Side-chain choices for a minibinder against GlnH

An arginine on a helix of the glutamine ABC transporter substrate-binding protein GlnH faces acidic side chains of a 91-residue minibinder. All structures and binding effects described here are computed predictions, and none has been measured.

Target sequence: MSALLKKLKITLALVACSASFTVMAQDKLLVGVDTAFVPFEFKQGNKYVGFDIDLWEAIAKKMNVSYELRPMDFGGLIPGLQSRNLDVAMAGITITDARKQVVDFSDGYYDADLLMAVKSGDDSITKFSELAGKKVGLKQGTAAASFMKSKYKANYVEFPNIDNAYLDLQAGNLDAVVHDSPNVLYYVKTAGGGKVKSTGETDSILPQKYGFALQKNSSLTPKVDAALKALRADGTYDKIYFKWFNKQPK

Starting binder: MKNYKIIVPAVKKISENFYVFSVLVYDENGKLYEYDVEIEEKNGKLKIKVEPYSDPSASGEYVKKEEEIGKELTEELKKKALKEYKKLLAQ

In silico complex, binder last:
């Protein structure tokens, strides 16, 4: 038997085994996540946890699909979908008209209302209408910042990182911080340490909705929507929401 | 740095003479940066301002100020948004 014939038999067997193995392999959805957005996704020990993580797990179960998380920088998420290196992305991603032109979104799964934080002893500000003449911290370059500046007069101070606005609030350099309600509520619960409270009033004229981002025209989009609708109807969404926010969704 | 892909996929009318153009910028490594280009008309003059855009989840490194992205890119963003603004006014 020639060496060529031996080599051909071995090659054919390897190709056949590879083809069989490839056909038997289960496709996993590749799910991009931001590396830190508390309490939506963040690292706890060796695992990523958060509201987005729990909700996606429930969606994936409802859809009977397997997945693998791909932690990455936020700026890589939409390009990852466009290049088809990701099937889904989650990072508390705001649904915007610009983003809709390049990716699909699920139905909104979180309404990010605006909420005020003040020092715990300060009762002089309880409503957004009372911000006139006050020093108000905002996160630079957000829809929340644009909304606040268009609707309410105040002395705004904008920060690249909202955590620095909270530090200035605690130090007495700001009268209030306004940001998305999940961030405010979680800060007050955790790092606020009793020094900061929320005022309770919300405002959401043009609500910021978070959505799961998917490839443009993905067949997954309507399936994610159907799963999300079912999870809202059966109480699973409400349980996940309560776990992370100690409140019922509105 | 010269290989940016820039698109202007959306616009929002804020008021009679104030528009915000959403600009997507892909760098040579494929990373996406987002900007709002504000175009305001007062007294027959245009004021054009480039603001970085970010989600609450985005890290501080993702948010870049106008001066941090360089003068050449900033002017290109203004130019592309102004082109879209003129198309809007011609309707």
């Amino acid at each position: 038997m020639s060496a060529l014939l031996k080599k051909l038999k071995i090659t054919l067997a390897l190709v056949a085994c590879s083809a069989s193995f490839t056909v038997m392999a289960q496709d996993k959805l590749l799910v991009g996540v931001d590396t830190a957005f508390v309490p939506f996704e963040f690292k706890q020990g060796n695992k990523y946890v958060g509201f987005d993580i729990d909700l996606w797990e429930a969606i994936a179960k409802k859809m009977n699909v397997s997945y693998e998380l791909r932690p990455m920088d936020f700026g890589g998420l939409i390009p990852g979908l466009q290049s088809r290196n990701l099937d889904v992305a989650m990072a508390g991603i705001t649904i915007t008209d610009a983003r809709k032109q390049v990716v699909d979104f699920s139905d909104g799964y979180y309404d990010a209302d605006l909420l005020m934080a003040v020092k715990s002893g300060d009762d002089s500000i309880t409503k957004f209408s009372e911000l006139a003449g006050k020093k108000v911290g905002l996160k630079q370059g957000t829809a929340a910042a644009s909304f606040m500046k268009s609707k309410y007069k105040a002395n705004y101070v904008e920060f690249p990182n909202i955590d620095n606005a909270y530090l200035d609030l605690q130090a007495g350099n700001l009268d209030a911080v306004v940001h998305d309600s999940p961030n405010v509520l979680y800060y007050v619960k955790t790092a606020g340490g009793g020094k900061v409270k929320s005022t309770g009033e919300t405002d959401s004229i043009l609500p910021q909705k978070y959505g799961f981002a998917l490839q443009k025209n993905s067949s997954l989009t309507p399936k994610v929507d159907a799963a999300l609708k079912a999870l809202r109807a059966d109480g699973t969404y409400d349980k996940i929401y309560f776990k992370w926010f100690n409140k019922q969704p509105k | 740095m010269k290989n940016y892909k820039i698109i202007v996929p959306a616009v929002k009318k804020i008021s009679e003479n104030f528009y915000v153009f959403s600009v997507l910028v892909y760098d040579e490594n494929g990373k996406l940066y987002e900007y709002d280009v504000e175009i305001e008309e007062k007294n027959g003059k245009l004021k054009i301002k480039v603001e970085p855009y970010s989600d609450p989840s985005a890290s501080g490194e993702y948010v870049k100020k106008e001066e941090e992205i360089g003068k050449e890119l900033t002017e290109e963003l203004k130019k592309k948004a102004l082109k879209e603004y003129k198309k809007l006014l011609a309707q």

That arginine, target R99, forms salt bridges with binder E34 and D55. The binder's 54–58 loop lies against target F37 and F74, while its strands cover helical residues including target I78, P79, A98 and V102. Every mutation is made in the binder, and each mutant is compared with the current lead, initially the starting design.

Q: What does V63R do?

A: The mutant is predicted to bind far better and becomes the current lead. On the binder's helix, valine only grazes target Q140, whereas arginine sits near the similarly charged target K139. Binder S57 gains a hydrogen bond to the target backbone, while binder D55 and A58 lose hydrogen bonds. These contacts do not explain the gain.

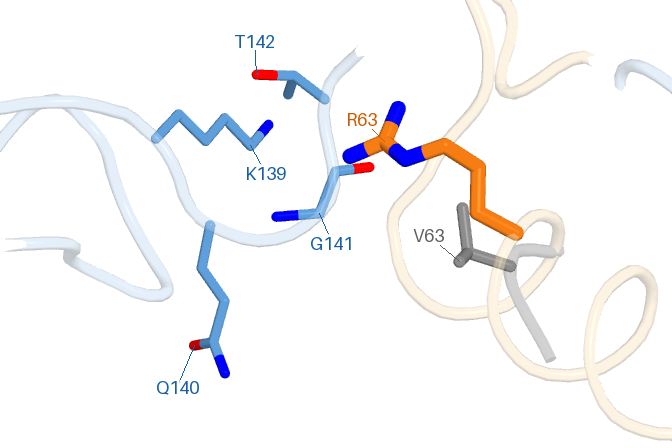
V63R, with the old side chain gray, the new one orange, and target K139, Q140 and G141 blue. Each close-up shows one of several predicted models, with close polar atoms joined by dashes; the text follows the consensus of the predictions, so the two can differ.

Q: How do L32M and A58L fare together?

A: They are expected to hurt and are dropped. Methionine keeps the strand's backbone hydrogen bond to target G75 and its packing against target I78 and P79. Either residue at loop position 58 touches target F74. Binder S57 loses its bond to target G92, but other contacts form, so the cause is unclear.

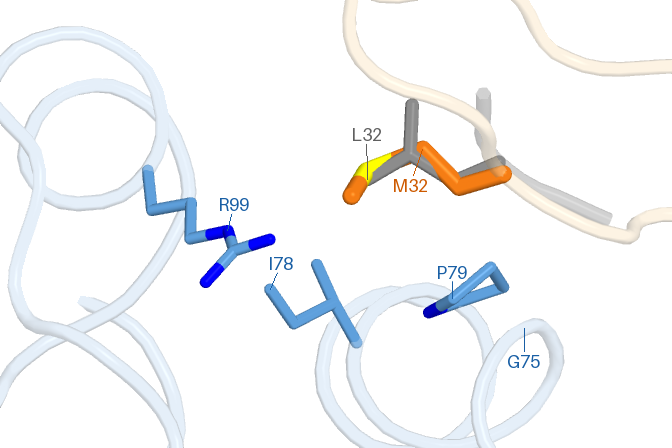
L32M beside target G75, I78 and P79.

Q: What about L24F with P56Q?

A: This pair is predicted to be beneficial, and both are carried forward. On its strand, leucine touches target V102, while phenylalanine lies against target A98 and R99. In the loop, glutamine turns proline's glancing contacts into packing against target F37 and D180, and its amide hydrogen-bonds to the latter. Either change could contribute.

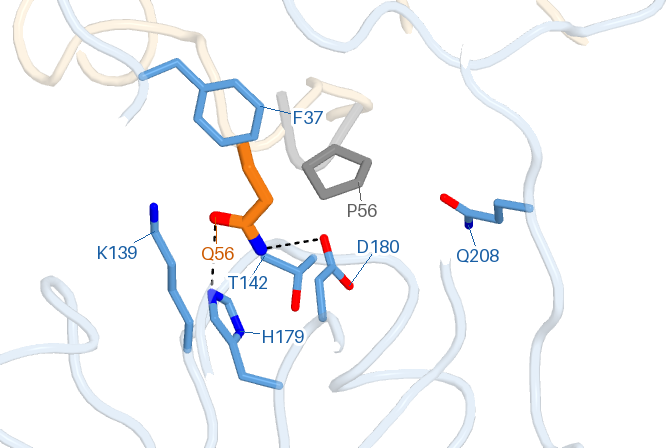
P56Q among target F37, H179, D180 and Q208.

Q: What follows from F24M and E34R?

A: Binding is predicted to be far worse, so the current lead stays. The mutant cannot be placed reliably on the target. Swapping the strand's glutamate for arginine plausibly turns attraction to target R99 into repulsion, although the loss of the ring at binder position 24 cannot be separated from that.

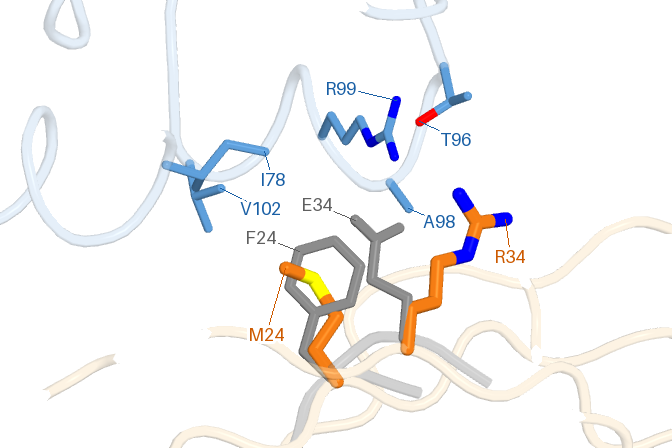
E34R and F24M laid onto the earlier pose, near target A98, R99 and V102.

Q: Does R63K change anything?

A: It is predicted to be neutral and is not kept. Arginine hydrogen-bonds to the backbone of target Q140 and G141, and lysine retains only the G141 bond. Arginine's branched tip therefore seems dispensable at this helix position.

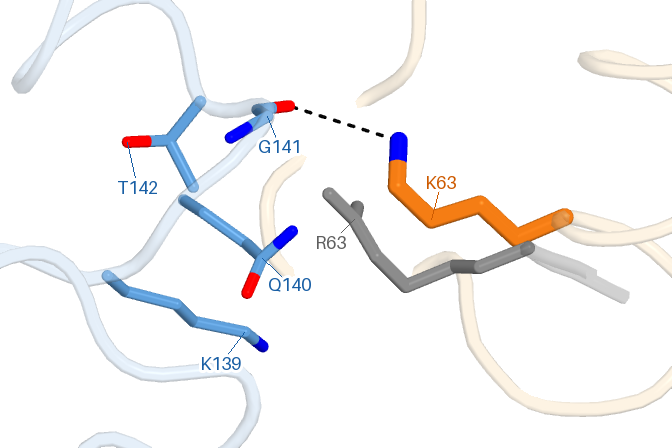
R63K beside target K139, Q140 and G141.

Q: How does a mutant with F24M, Q56V and S57T compare?

A: It is predicted to bind far worse and is set aside. Methionine still covers target A98 and R99, but the binder shifts. Valine loses glutamine's contacts with target F37 and D180, and threonine keeps target F37 while losing F74 and the backbone bond to A91. Adjacent beta-branched residues may fit this loop poorly, though no single mutation can be blamed.

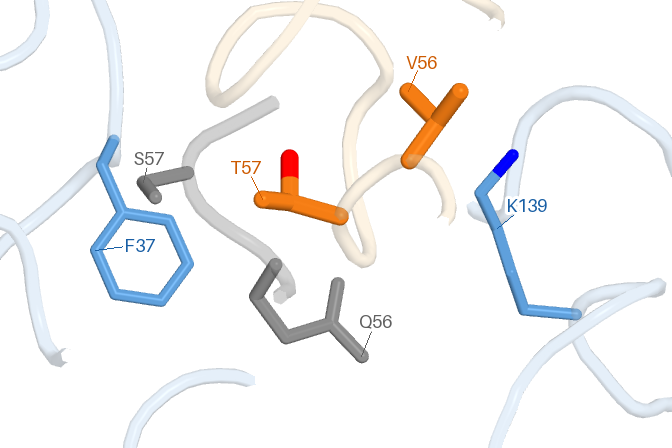
S57T and Q56V near target F37 and K139, with the old binder laid onto the new pose.

Q: What is the effect of P9I plus Q56M?

A: The combination is predicted to be deleterious, leaving the current lead in place. Like proline, isoleucine at loop position 9 touches target A98 and Q101. Methionine stays against target D180 but gives up the hydrogen bond and the contact with target F37. Those losses may matter, as may the loss of proline's rigidity.

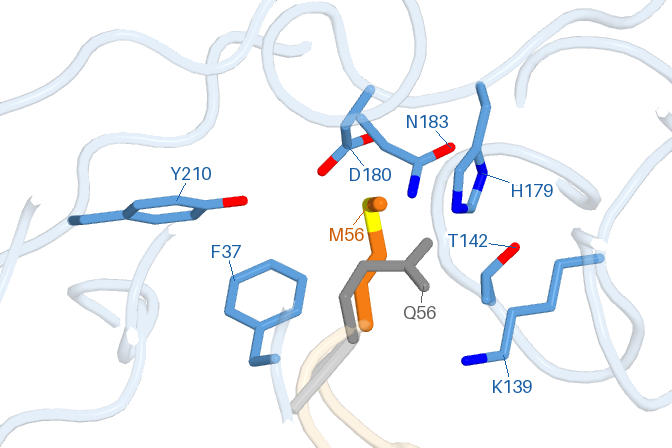
Q56M among target F37, H179 and D180.

Q: And P9Y alone?

A: This mutation is expected to hurt badly and is rejected. No dependable binding arrangement emerges. Proline tucks against target A98 and Q101, so a bulky tyrosine may crowd that helix or reshape the binder's loop.

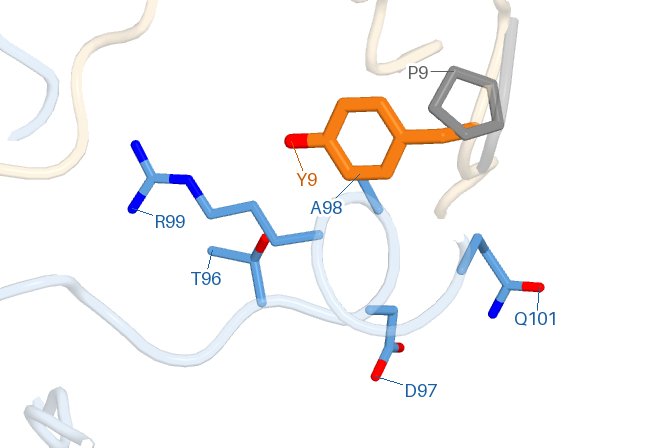
P9Y laid onto the earlier pose, beside target D97, A98 and Q101.

Q: What happens with D55I?

A: Predicted binding is far worse, and aspartate stays. In the loop it touches target F74, hydrogen-bonds to the backbone of target T94 and pairs with target R99. Isoleucine holds no lasting contact, the binder moves, and neighboring binder Q56 and S57 lose contacts too. The carboxylate appears to anchor the loop.

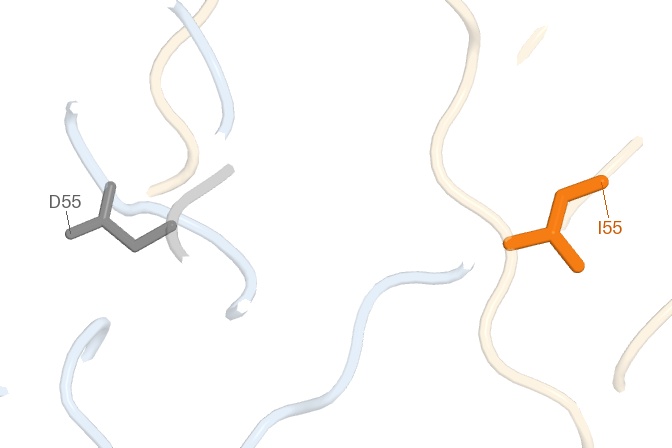
D55I, with the old binder laid onto the new pose and no target residue near enough to draw.

Q: Where do Q56P and G60S leave the design?

A: Predicted binding is about the same, and neither is adopted. Proline trades target F37 and D180 for target Q208, while binder helix position 60 makes no persistent contact either way. The glutamine's hydrogen bond thus looks optional, which hints that L24F supplies much of the earlier paired gain.

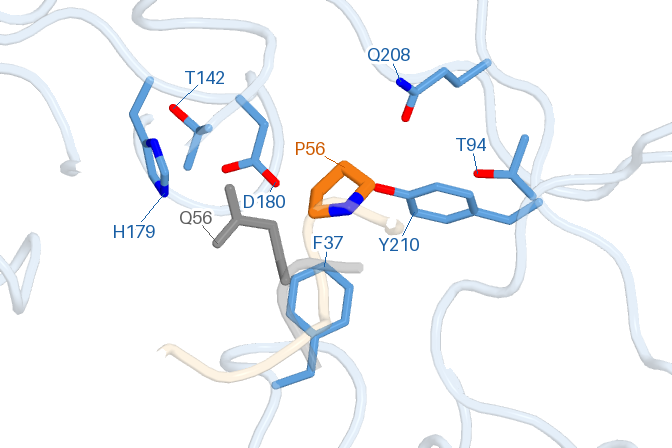
Q56P among target F37, D180 and Q208.

Q: What comes of combining L32Y and D55T?

A: The pair is predicted to be strongly deleterious and is discarded. Tyrosine keeps leucine's contacts and adds target F74 and G75. Threonine, however, loses aspartate's hold on target F74, T94 and R99, and the binder shifts. The resemblance to D55I points toward position 55, without clearing the tyrosine.

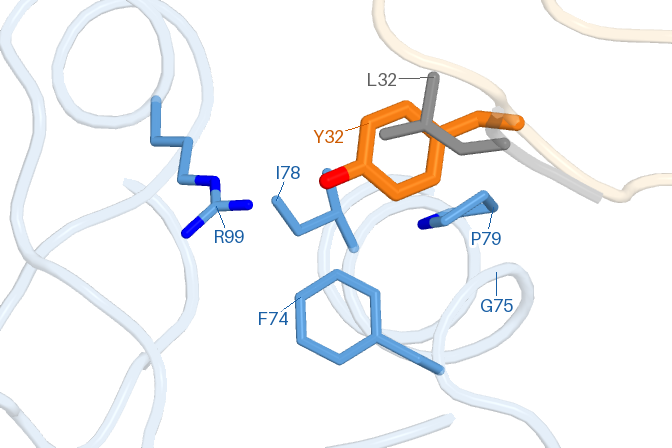
L32Y beside target F74, G75, I78 and P79.

Q: How do P9A, S22E and L32F perform?

A: Together they are expected to hurt, so the current lead stands. Alanine keeps target A98 but loses Q101, and glutamate at strand position 22 makes fuller contact with target A98. Phenylalanine adds packing against target G75 as binder K31 loses it. These modest exchanges single out no cause.

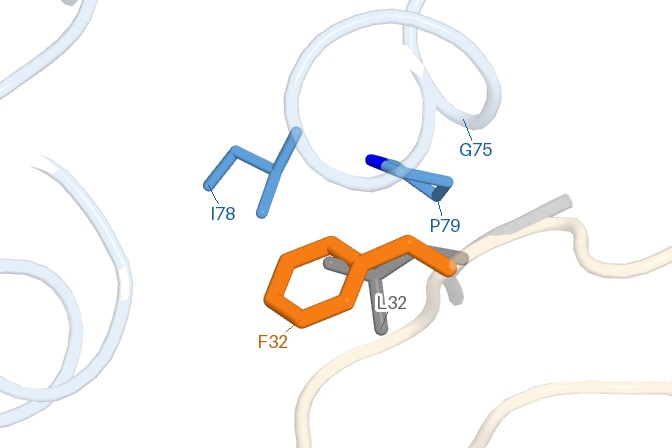
L32F against target G75, I78 and P79.

Q: What does E34W do on its own?

A: The mutant is predicted to bind far worse and is not retained. Its position on the target is uncertain. Tryptophan cannot replace the salt bridge to target R99 and adds considerable bulk, and either problem would also fit the mutant containing E34R.

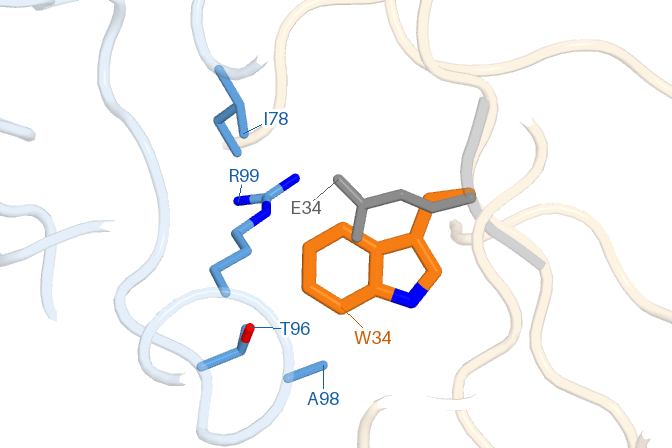
E34W laid onto the earlier pose, near target I78, T96 and R99.

Q: What results from R63V, E66Q and E67D?

A: These helix mutations are expected to help, and the mutant becomes the current lead. Valine gives up arginine's hydrogen bonds and rests against target Q140 and P160. Binder position 66 still has no stable contact, and D67 just brushes target Q140. Binder P52 and S54 gain contacts with target G141. Because V63R alone is predicted to help greatly, valine's value may depend on the surrounding sequence, and it cannot take the credit here.

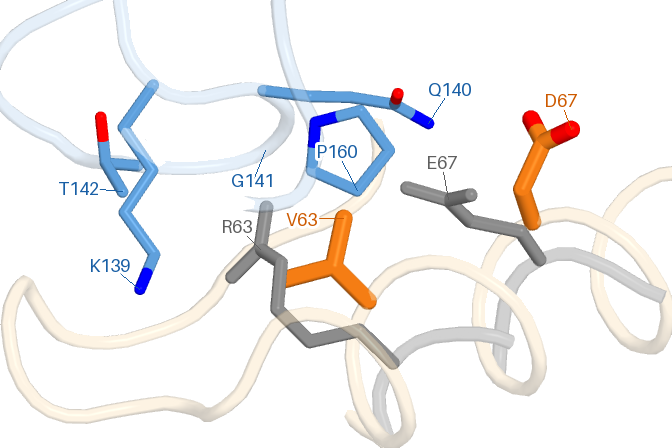
R63V and E67D near target Q140, G141 and P160.

This mutant is the best overall and is predicted to bind far better than the start, with a confidently modelled interface. It carries L24F, P56Q, E66Q and E67D.

Final binder: MKNYKIIVPAVKKISENFYVFSVFVYDENGKLYEYDVEIEEKNGKLKIKVEPYSDQSASGEYVKKQDEIGKELTEELKKKALKEYKKLLAQ

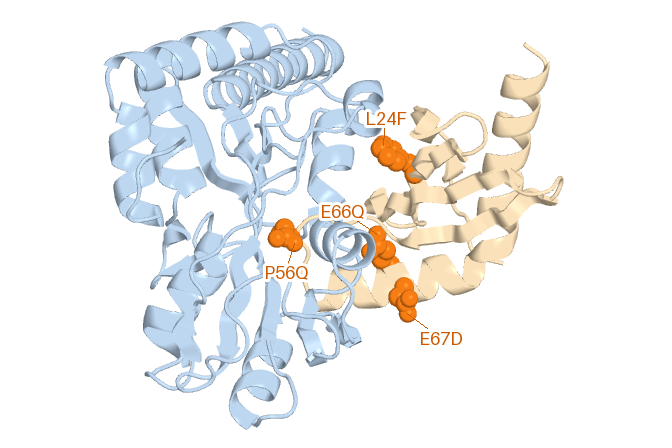
The final complex, with the target pale blue, the binder pale orange and side chains that differ from the start as orange spheres.

Against GlnH, the predictions favor acidic side chains at binder positions 34 and 55, both paired with target R99, with D55 also bonding to target T94. Around them, they favor proline at binder position 9 and probably phenylalanine at 24 against the target's A98 helix, leucine at 32 against target I78 and P79, and a small serine at 57 reaching the backbone of target A91. The evidence for 24, 32 and 57 comes only from combined mutations.

Binder position 56 appears to accept glutamine or proline, and 63 takes arginine, lysine or valine depending on context. The changes to avoid, by these predictions, are removing either acid and placing a bulky ring at position 9. Larger residues at 32 and paired beta-branched residues at 56 and 57 also warrant caution.